# Editing a minibinder against TusB

The target was the sulfurtransferase complex subunit TusB from Methanomassiliicoccales.

Target sequence: MRSKLFIMLKSPHEFTGYDLVRSMGEGAPSAALLFEDAVLFAANAKKGKEIGSVVKDVYVIKDDWEARGLPLAMPGFKIVDYSEAVDLIMERFEQTITV

Starting binder: SGLSPEELERRKEEVRQRRKAQLKALARLIQTSDDDEAIRRFHDQLLEEVEQEKDPVAQLFRRRRRLALAMLRRLLDRKMRERARRRQ

Co-folded model of the target and the binder:
Amino acid sequence: MRSKLFIMLKSPHEFTGYDLVRSMGEGAPSAALLFEDAVLFAANAKKGKEIGSVVKDVYVIKDDWEARGLPLAMPGFKIVDYSEAVDLIMERFEQTITV
Amino acid sequence: SGLSPEELERRKEEVRQRRKAQLKALARLIQTSDDDEAIRRFHDQLLEEVEQEKDPVAQLFRRRRRLALAMLRRLLDRKMRERARRRQ
């Protein structure tokens, strides 16, 4: 199985892709990269635990996080700037999938 | 076939590093410059290069480059809106 980076844009309220992420991520270390309203996963203990259970690592775009004035990143989420996000997209995973 | 597996991997890594460097340069410009038109031109130039790419090895990165450029365009648009708002 190929390692996958899941690109997430939808808020925790809108997101419905848990089964897809679990199924496609099985058998290889996979991660989620959270843009836009998807950064809200890192501010919600229940939703953050849910997404963290289906991928190995969860990355949060710094600029989208700061733009929303969020007071606390949940433990286990990794805040990344856009240069680091380019590294993730270009070299760290065998496949990228928008969900 | 023209390339050994080792040569193909070396060529892929060279292409990856060059395209990654271009994207990082754009990211840096968006964060450090307020010359929005020049930044937009650079973004559009990189996107055009992605769309016109003929080298099969470089084409392996087409979708990733498009994704990164779309991400960076969202950042640029937001910074432009923030600058316009502060001027009021």

All structures and binding effects described here were predicted by computer rather than measured.

## Trial 1: alanine in place of Arg65

Alanine in place of Arg65, on the binder's third helix, left the modelled interface about as good as that of the parent (the best design so far). Arginine had rested against the target's Met90, which alanine only grazed. That contact seemed dispensable, and the starting design remained the parent.

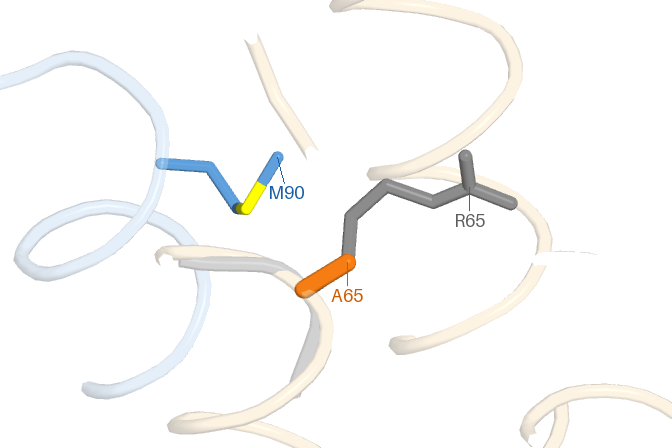
Alanine in place of Arg65 near target Met90, with the old side chain gray, the new one orange and target residues blue. Each close-up shows one of several predicted models, with close polar atoms joined by dashes; the text follows the consensus of the predictions, so the two can differ.

## Trial 2: isoleucine in place of Arg65, lysine in place of Arg78

Isoleucine in place of Arg65 and lysine in place of Arg78, both on the third helix, made little difference to predicted binding. Isoleucine preserved the contact with the target's Met90. Arg78 had leaned on the target's Asp63, whereas lysine formed a salt bridge with its Asp64. Neither edit was kept.

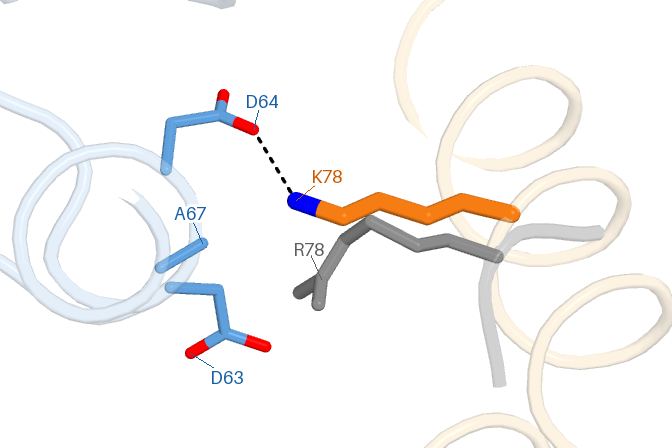
Lysine in place of Arg78, with target Asp63, Asp64 and Ala67.

## Trial 3: alanine in place of Lys20

With alanine in place of Lys20, on the first helix, the modelled interface held roughly level. Lysine had formed salt bridges with the target's Asp87 and Glu91 while lying against Met90, and alanine retained only the Met90 contact. The bridges appeared expendable in this parent, which stayed unchanged.

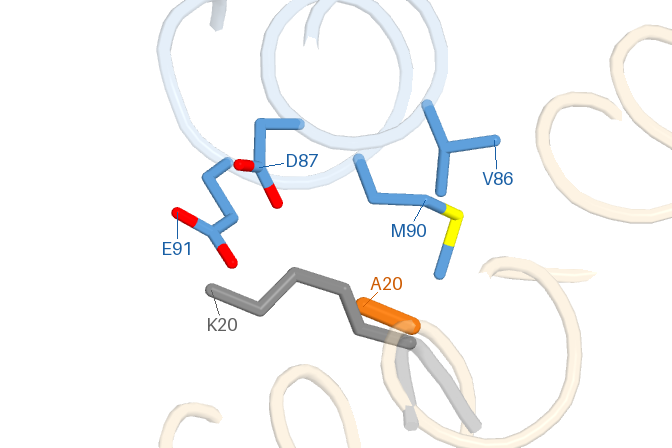
Alanine in place of Lys20, with target Val86, Asp87, Met90 and Glu91.

## Trial 4: lysine in place of Arg78

On its own, lysine in place of Arg78 had no clear effect on predicted binding. It traded arginine's contact with the target's Asp63 for salt bridges to Glu36 and Asp64. Either positive side chain seemed to suit this acidic patch, and arginine stayed.

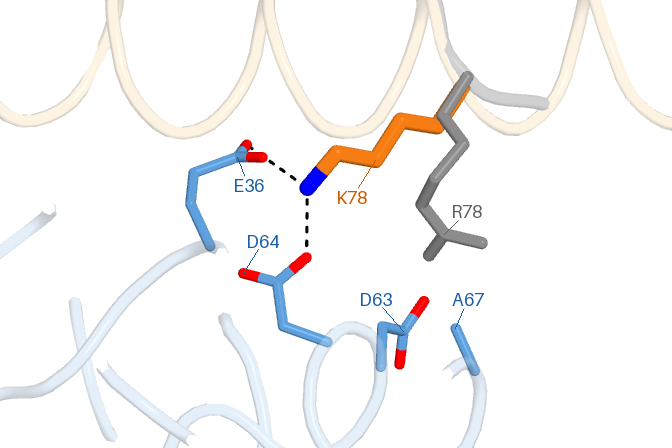
Lysine in place of Arg78, with target Glu36, Asp63, Asp64 and Ala67.

## Trial 5: valine in place of Met71

Valine in place of Met71, on the third helix, was predicted to diminish binding. Methionine had nestled among the target's Phe35, Tyr82, Ala85 and Ile89. Valine still met the aromatic rings but lost Ala85 and Ile89, suggesting that a short, branched side chain underfilled this hydrophobic pocket. Methionine was retained.

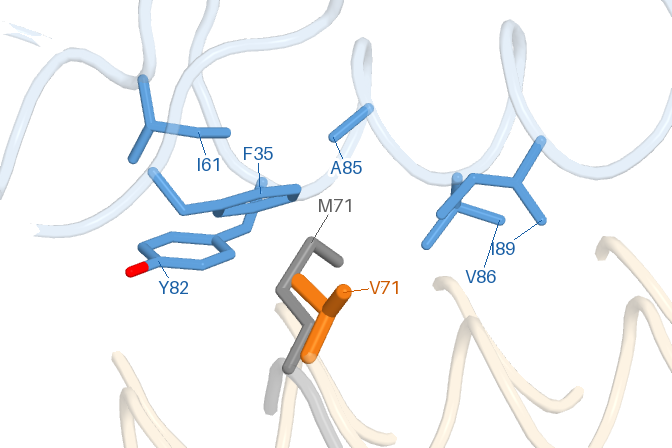
Valine in place of Met71, with target Phe35, Ile61, Tyr82, Ala85, Val86 and Ile89.

## Trial 6: valine in place of Arg65

Predicted binding hardly moved with valine in place of Arg65, and the edit was dropped. Like arginine, valine sat against the target's Met90. Together with the alanine and isoleucine results, this suggested that the position required neither charge nor length.

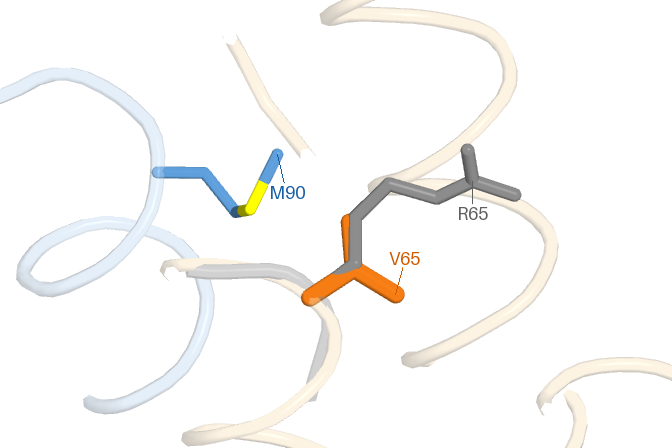
Valine in place of Arg65, with target Met90.

## Trial 7: isoleucine in place of Arg64

The modelled interface deteriorated with isoleucine in place of Arg64, on the third helix. Despite lying near the target's like-charged Arg2, the binder's arginine had hydrogen-bonded to the backbone of target Ile89, Phe93 and Glu94 and touched Ile89 and Met90. Isoleucine kept only Met90. Its side chain cannot donate hydrogen bonds, a likely reason for the decline, and the edit was discarded.

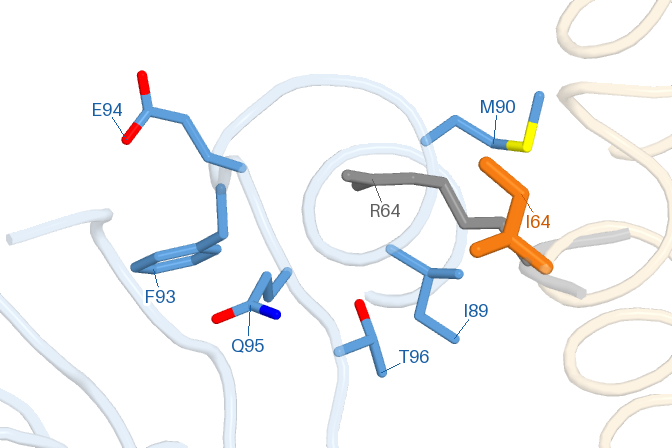
Isoleucine in place of Arg64, with target Ile89, Met90 and Phe93 through Thr96.

## Trial 8: leucine in place of Arg63

Leucine in place of Arg63, also on the third helix, was predicted to diminish binding and was not kept. Arginine had hydrogen-bonded to the backbone of Thr96, on a target strand, while leucine found no stable partner. Reaching that strand probably took a longer, polar side chain.

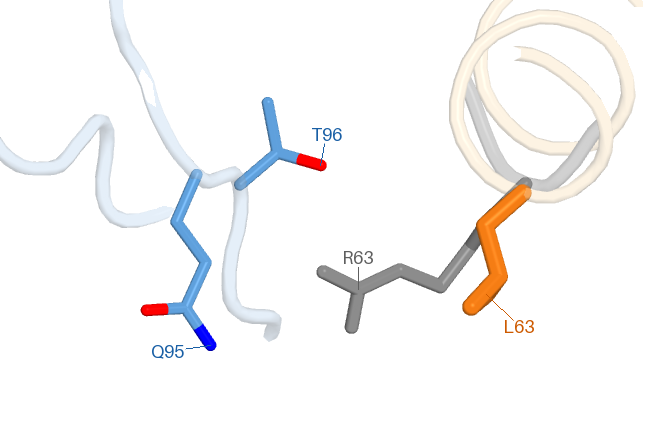
Leucine in place of Arg63, with target Gln95 and Thr96.

## Trial 9: arginine in place of Lys20, tyrosine in place of Arg78

When the binder carried arginine in place of Lys20 and tyrosine in place of Arg78, the modelled interface deteriorated. Arginine preserved the salt bridges to the target's Asp87 and Glu91. Tyrosine lay against the target's Ala67 instead of Asp63. Removing a positive charge beside an acidic patch may have hurt, but neither edit was tested alone. Both were dropped.

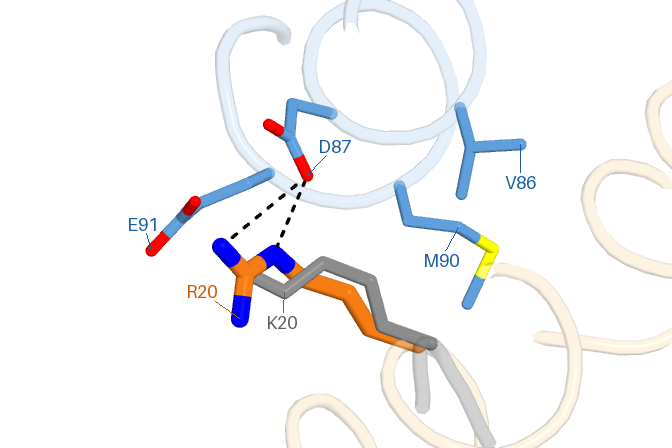
Arginine in place of Lys20, with target Val86, Asp87, Met90 and Glu91.

## Trial 10: tyrosine in place of Lys24

Tyrosine in place of Lys24, on the first helix, was predicted to diminish binding. The ring maintained lysine's contacts with the target's Ser83 and Val86 but could not replace its salt bridge to Asp87. That pointed to the charge as the useful feature, and lysine stayed.

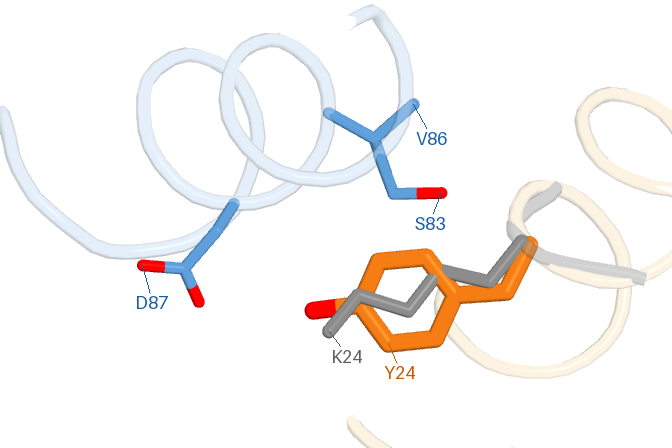
Tyrosine in place of Lys24, with target Ser83, Val86 and Asp87.

## Trial 11: tyrosine in place of Arg19, serine in place of Leu67

With tyrosine in place of Arg19 on the first helix and serine in place of Leu67 on the third, the modelled interface improved. Arg19 had only brushed the target's Met90, whereas tyrosine settled against it, and aromatic rings generally pair well with methionine. Serine gave up leucine's packing against the target's Ile7, Ile89 and Thr96 but hydrogen-bonded to Thr96.

Nearby, the binder's Arg64 exchanged its backbone hydrogen bonds to target Ile89 and Glu94 for one to Met90. Either edit, or both, could have produced the gain, and the pair was carried into the new parent.

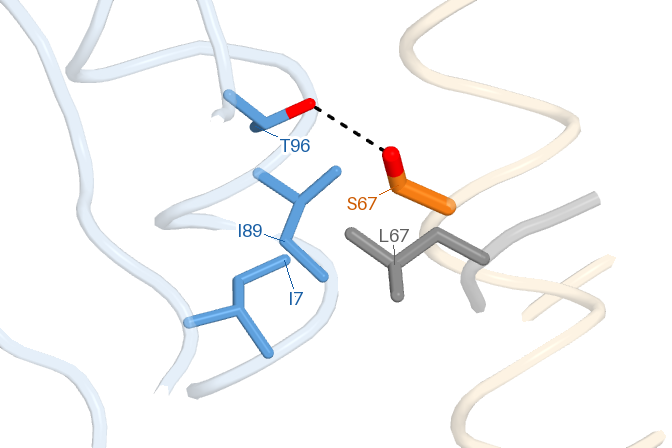
Serine in place of Leu67, with target Ile7, Ile89 and Thr96.

## Trial 12: alanine in place of Lys20

In the new parent, alanine in place of Lys20 was predicted to diminish binding. The salt bridges to the target's Asp87 and Glu91 vanished, and alanine merely skimmed the surface. The binder's Arg16, Gln17 and Arg63 also lost hydrogen bonds to the target. Since the same edit had been neutral in trial 3, the value of this lysine apparently depended on the surrounding design. Lysine was retained.

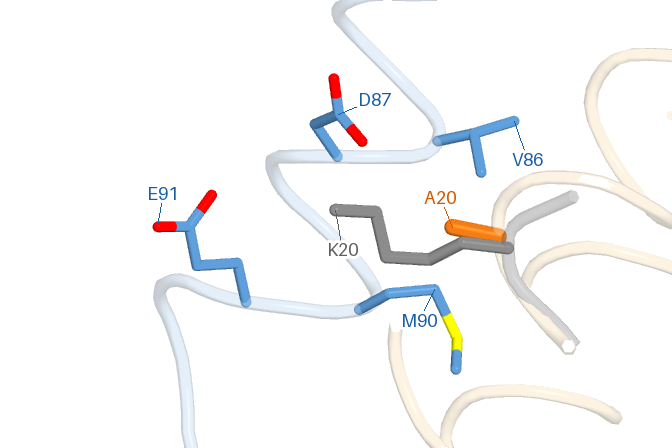
Alanine in place of Lys20, with target Val86, Asp87, Met90 and Glu91.

## Trial 13: leucine in place of Ala27

Leucine in place of Ala27, on the first helix, was predicted to boost binding. Alanine had scarcely reached the target's Tyr82. Leucine fitted against both Tyr82 and Ser83, and the binder's Lys24 gained a hydrogen bond to Ser83. The added nonpolar contact plausibly outweighed hydrogen bonds lost by the binder's Gln17, Arg63 and Arg64. This design became the parent.

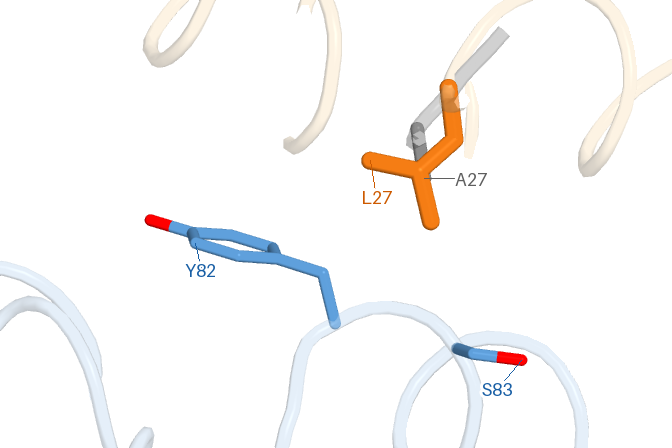
Leucine in place of Ala27, with target Tyr82 and Ser83.

## Trial 14: alanine in place of Arg65

Retried in this parent, alanine in place of Arg65 left predicted binding essentially unchanged. As before, most of the contact with the target's Met90 disappeared at no evident cost. The edit was not adopted.

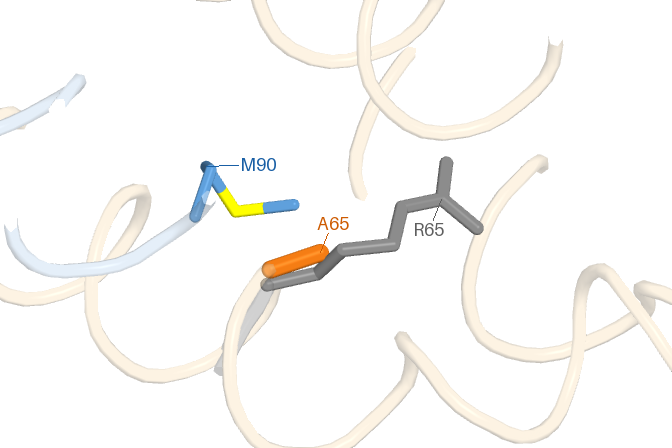
Alanine in place of Arg65, with target Met90.

## Trial 15: valine in place of Leu27, threonine in place of Arg64

The modelled interface deteriorated sharply with valine in place of Leu27 and threonine in place of Arg64. Valine held on to the target's Tyr82 but lost Ser83. Threonine touched only the target's Ile89, giving up arginine's contacts with Glu94 and Thr96 and its hydrogen bond to the Phe93 backbone. Trial 7 made the loss of arginine a likely contributor, although valine may have added to the damage. Neither edit was kept.

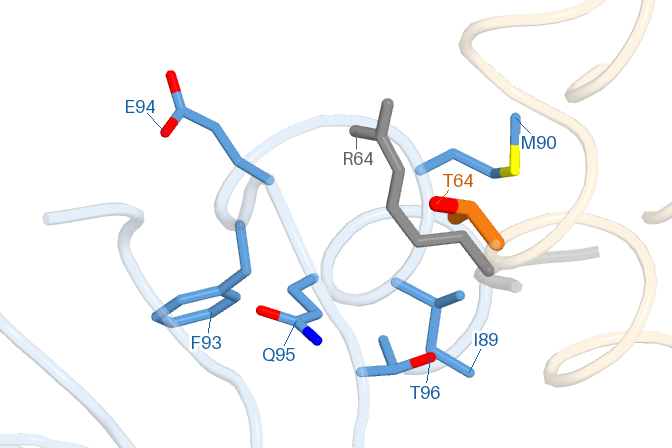
Threonine in place of Arg64, with target Ile89, Met90 and Phe93 through Thr96.

## Trial 16: threonine in place of Lys24, tryptophan in place of Ala68

Threonine in place of Lys24, combined with tryptophan in place of Ala68 on the third helix, was predicted to diminish binding greatly. Threonine touched the target's Tyr82 and Ser83 but lost the salt bridge to Asp87. Where alanine had sat against the target's Ile89, tryptophan contacted Ile89 and Met90 and hydrogen-bonded to the Ile89 backbone.

The binder also shifted, and its Arg16 and Tyr19 came away from target Met90. The bulky ring may have forced that move, though the edits could not be separated. Both were discarded.

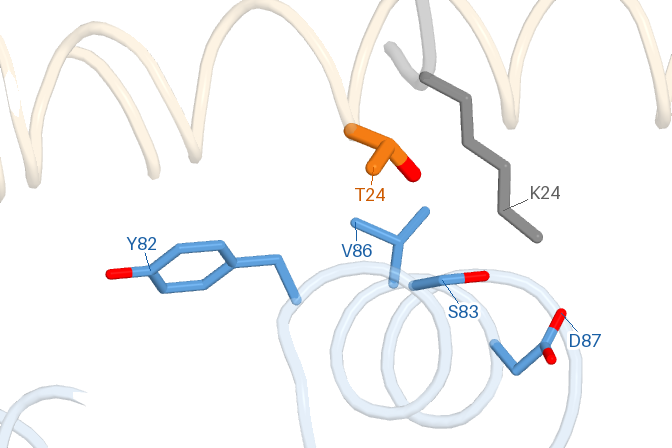
Threonine in place of Lys24, with target Tyr82, Ser83, Val86 and Asp87.

## Trial 17: methionine in place of Phe61, phenylalanine in place of Ala68

Methionine in place of Phe61 and phenylalanine in place of Ala68, both on the third helix, made the modelled interface deteriorate severely. The original residues had contacted the target's Met90 and Ile89, respectively. The variant could not be placed reliably on the target, so its contacts offered no explanation. A large ring at binder position 68 again raised the suspicion of crowding, without isolating it. The parent stood.

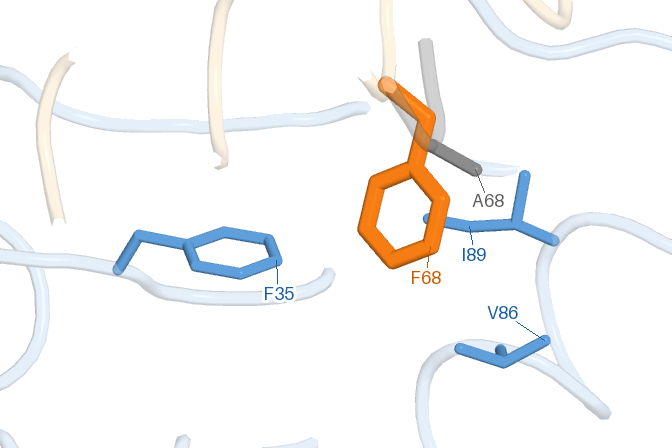
Phenylalanine in place of Ala68, with target Phe35, Val86 and Ile89.

## Trial 18: arginine in place of Leu27, valine in place of Leu75

Arginine in place of Leu27, together with valine in place of Leu75 on the third helix, was predicted to diminish binding. Arginine kept the target's Tyr82 but lost Ser83, while valine kept Tyr82 and added Phe35. A charged group may have suited the aromatic surface less well than leucine, but either edit could have been responsible. Both leucines stayed.

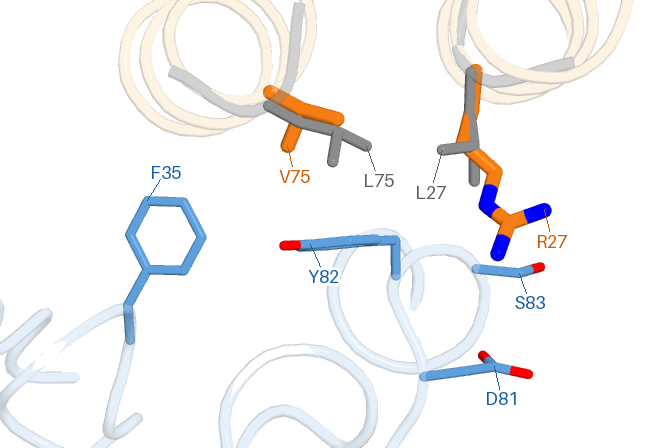
Arginine in place of Leu27 and valine in place of Leu75, with target Phe35, Asp81, Tyr82 and Ser83.

## Trial 19: methionine in place of Leu3

The modelled interface was much the same with methionine in place of Leu3, in a loop near the binder's N-terminus. Neither side chain made lasting contact with the target, and the edit was left out.

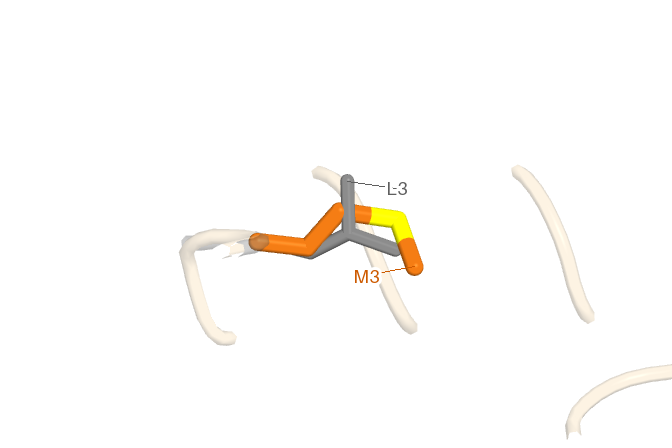
Methionine in place of Leu3, with no target residue close enough to be drawn.

## The resulting design

The best design came from trial 13, with tyrosine in place of Arg19, leucine in place of Ala27 and serine in place of Leu67. Its interface was modelled with confidence and was greatly improved over the start.

Final binder: SGLSPEELERRKEEVRQRYKAQLKALLRLIQTSDDDEAIRRFHDQLLEEVEQEKDPVAQLFRRRRRSALAMLRRLLDRKMRERARRRQ

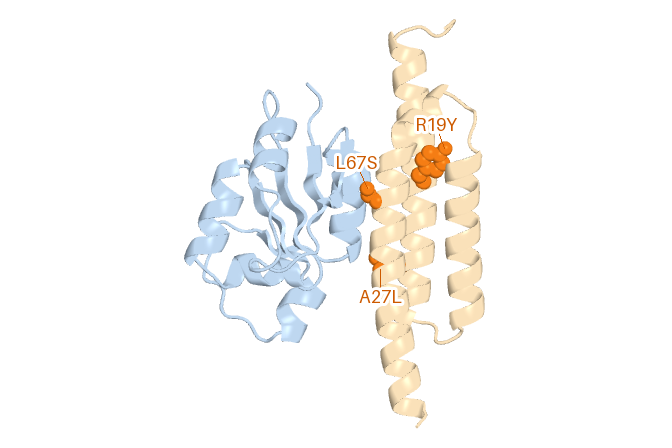
The final complex, with the target pale blue, the binder pale orange and side chains that differ from the start as orange spheres.

## What this target wants from a binder

The predictions favored a binder whose first and third helices covered the target helix from Tyr82 to Glu91. On the nonpolar side, they favored a long, flexible Met71 in the pocket formed by target Phe35, Tyr82, Ala85 and Ile89, and Leu27 against target Tyr82 and Ser83. The binder's Tyr19, Leu23 and Phe61 gathered around target Met90, although their individual contributions were not isolated.

Among polar contacts, the predictions favored the binder's Lys24 and, in the later design, Lys20 facing the target's Asp87 and Glu91. They also favored the long Arg64 and Arg63 reaching the target's Phe93 to Thr96 stretch. Ser67, which hydrogen-bonded to target Thr96, helped only as far as its pairing with Tyr19 could show. Binder position 78 accepted either arginine or lysine, and position 65 tolerated every replacement tried.

The predictions argued against shortening the binder's Met71, replacing Arg63 or Arg64 with shorter uncharged residues, and removing the charge at Lys24. Large rings in place of Ala68 also looked risky, though that evidence came only from paired edits.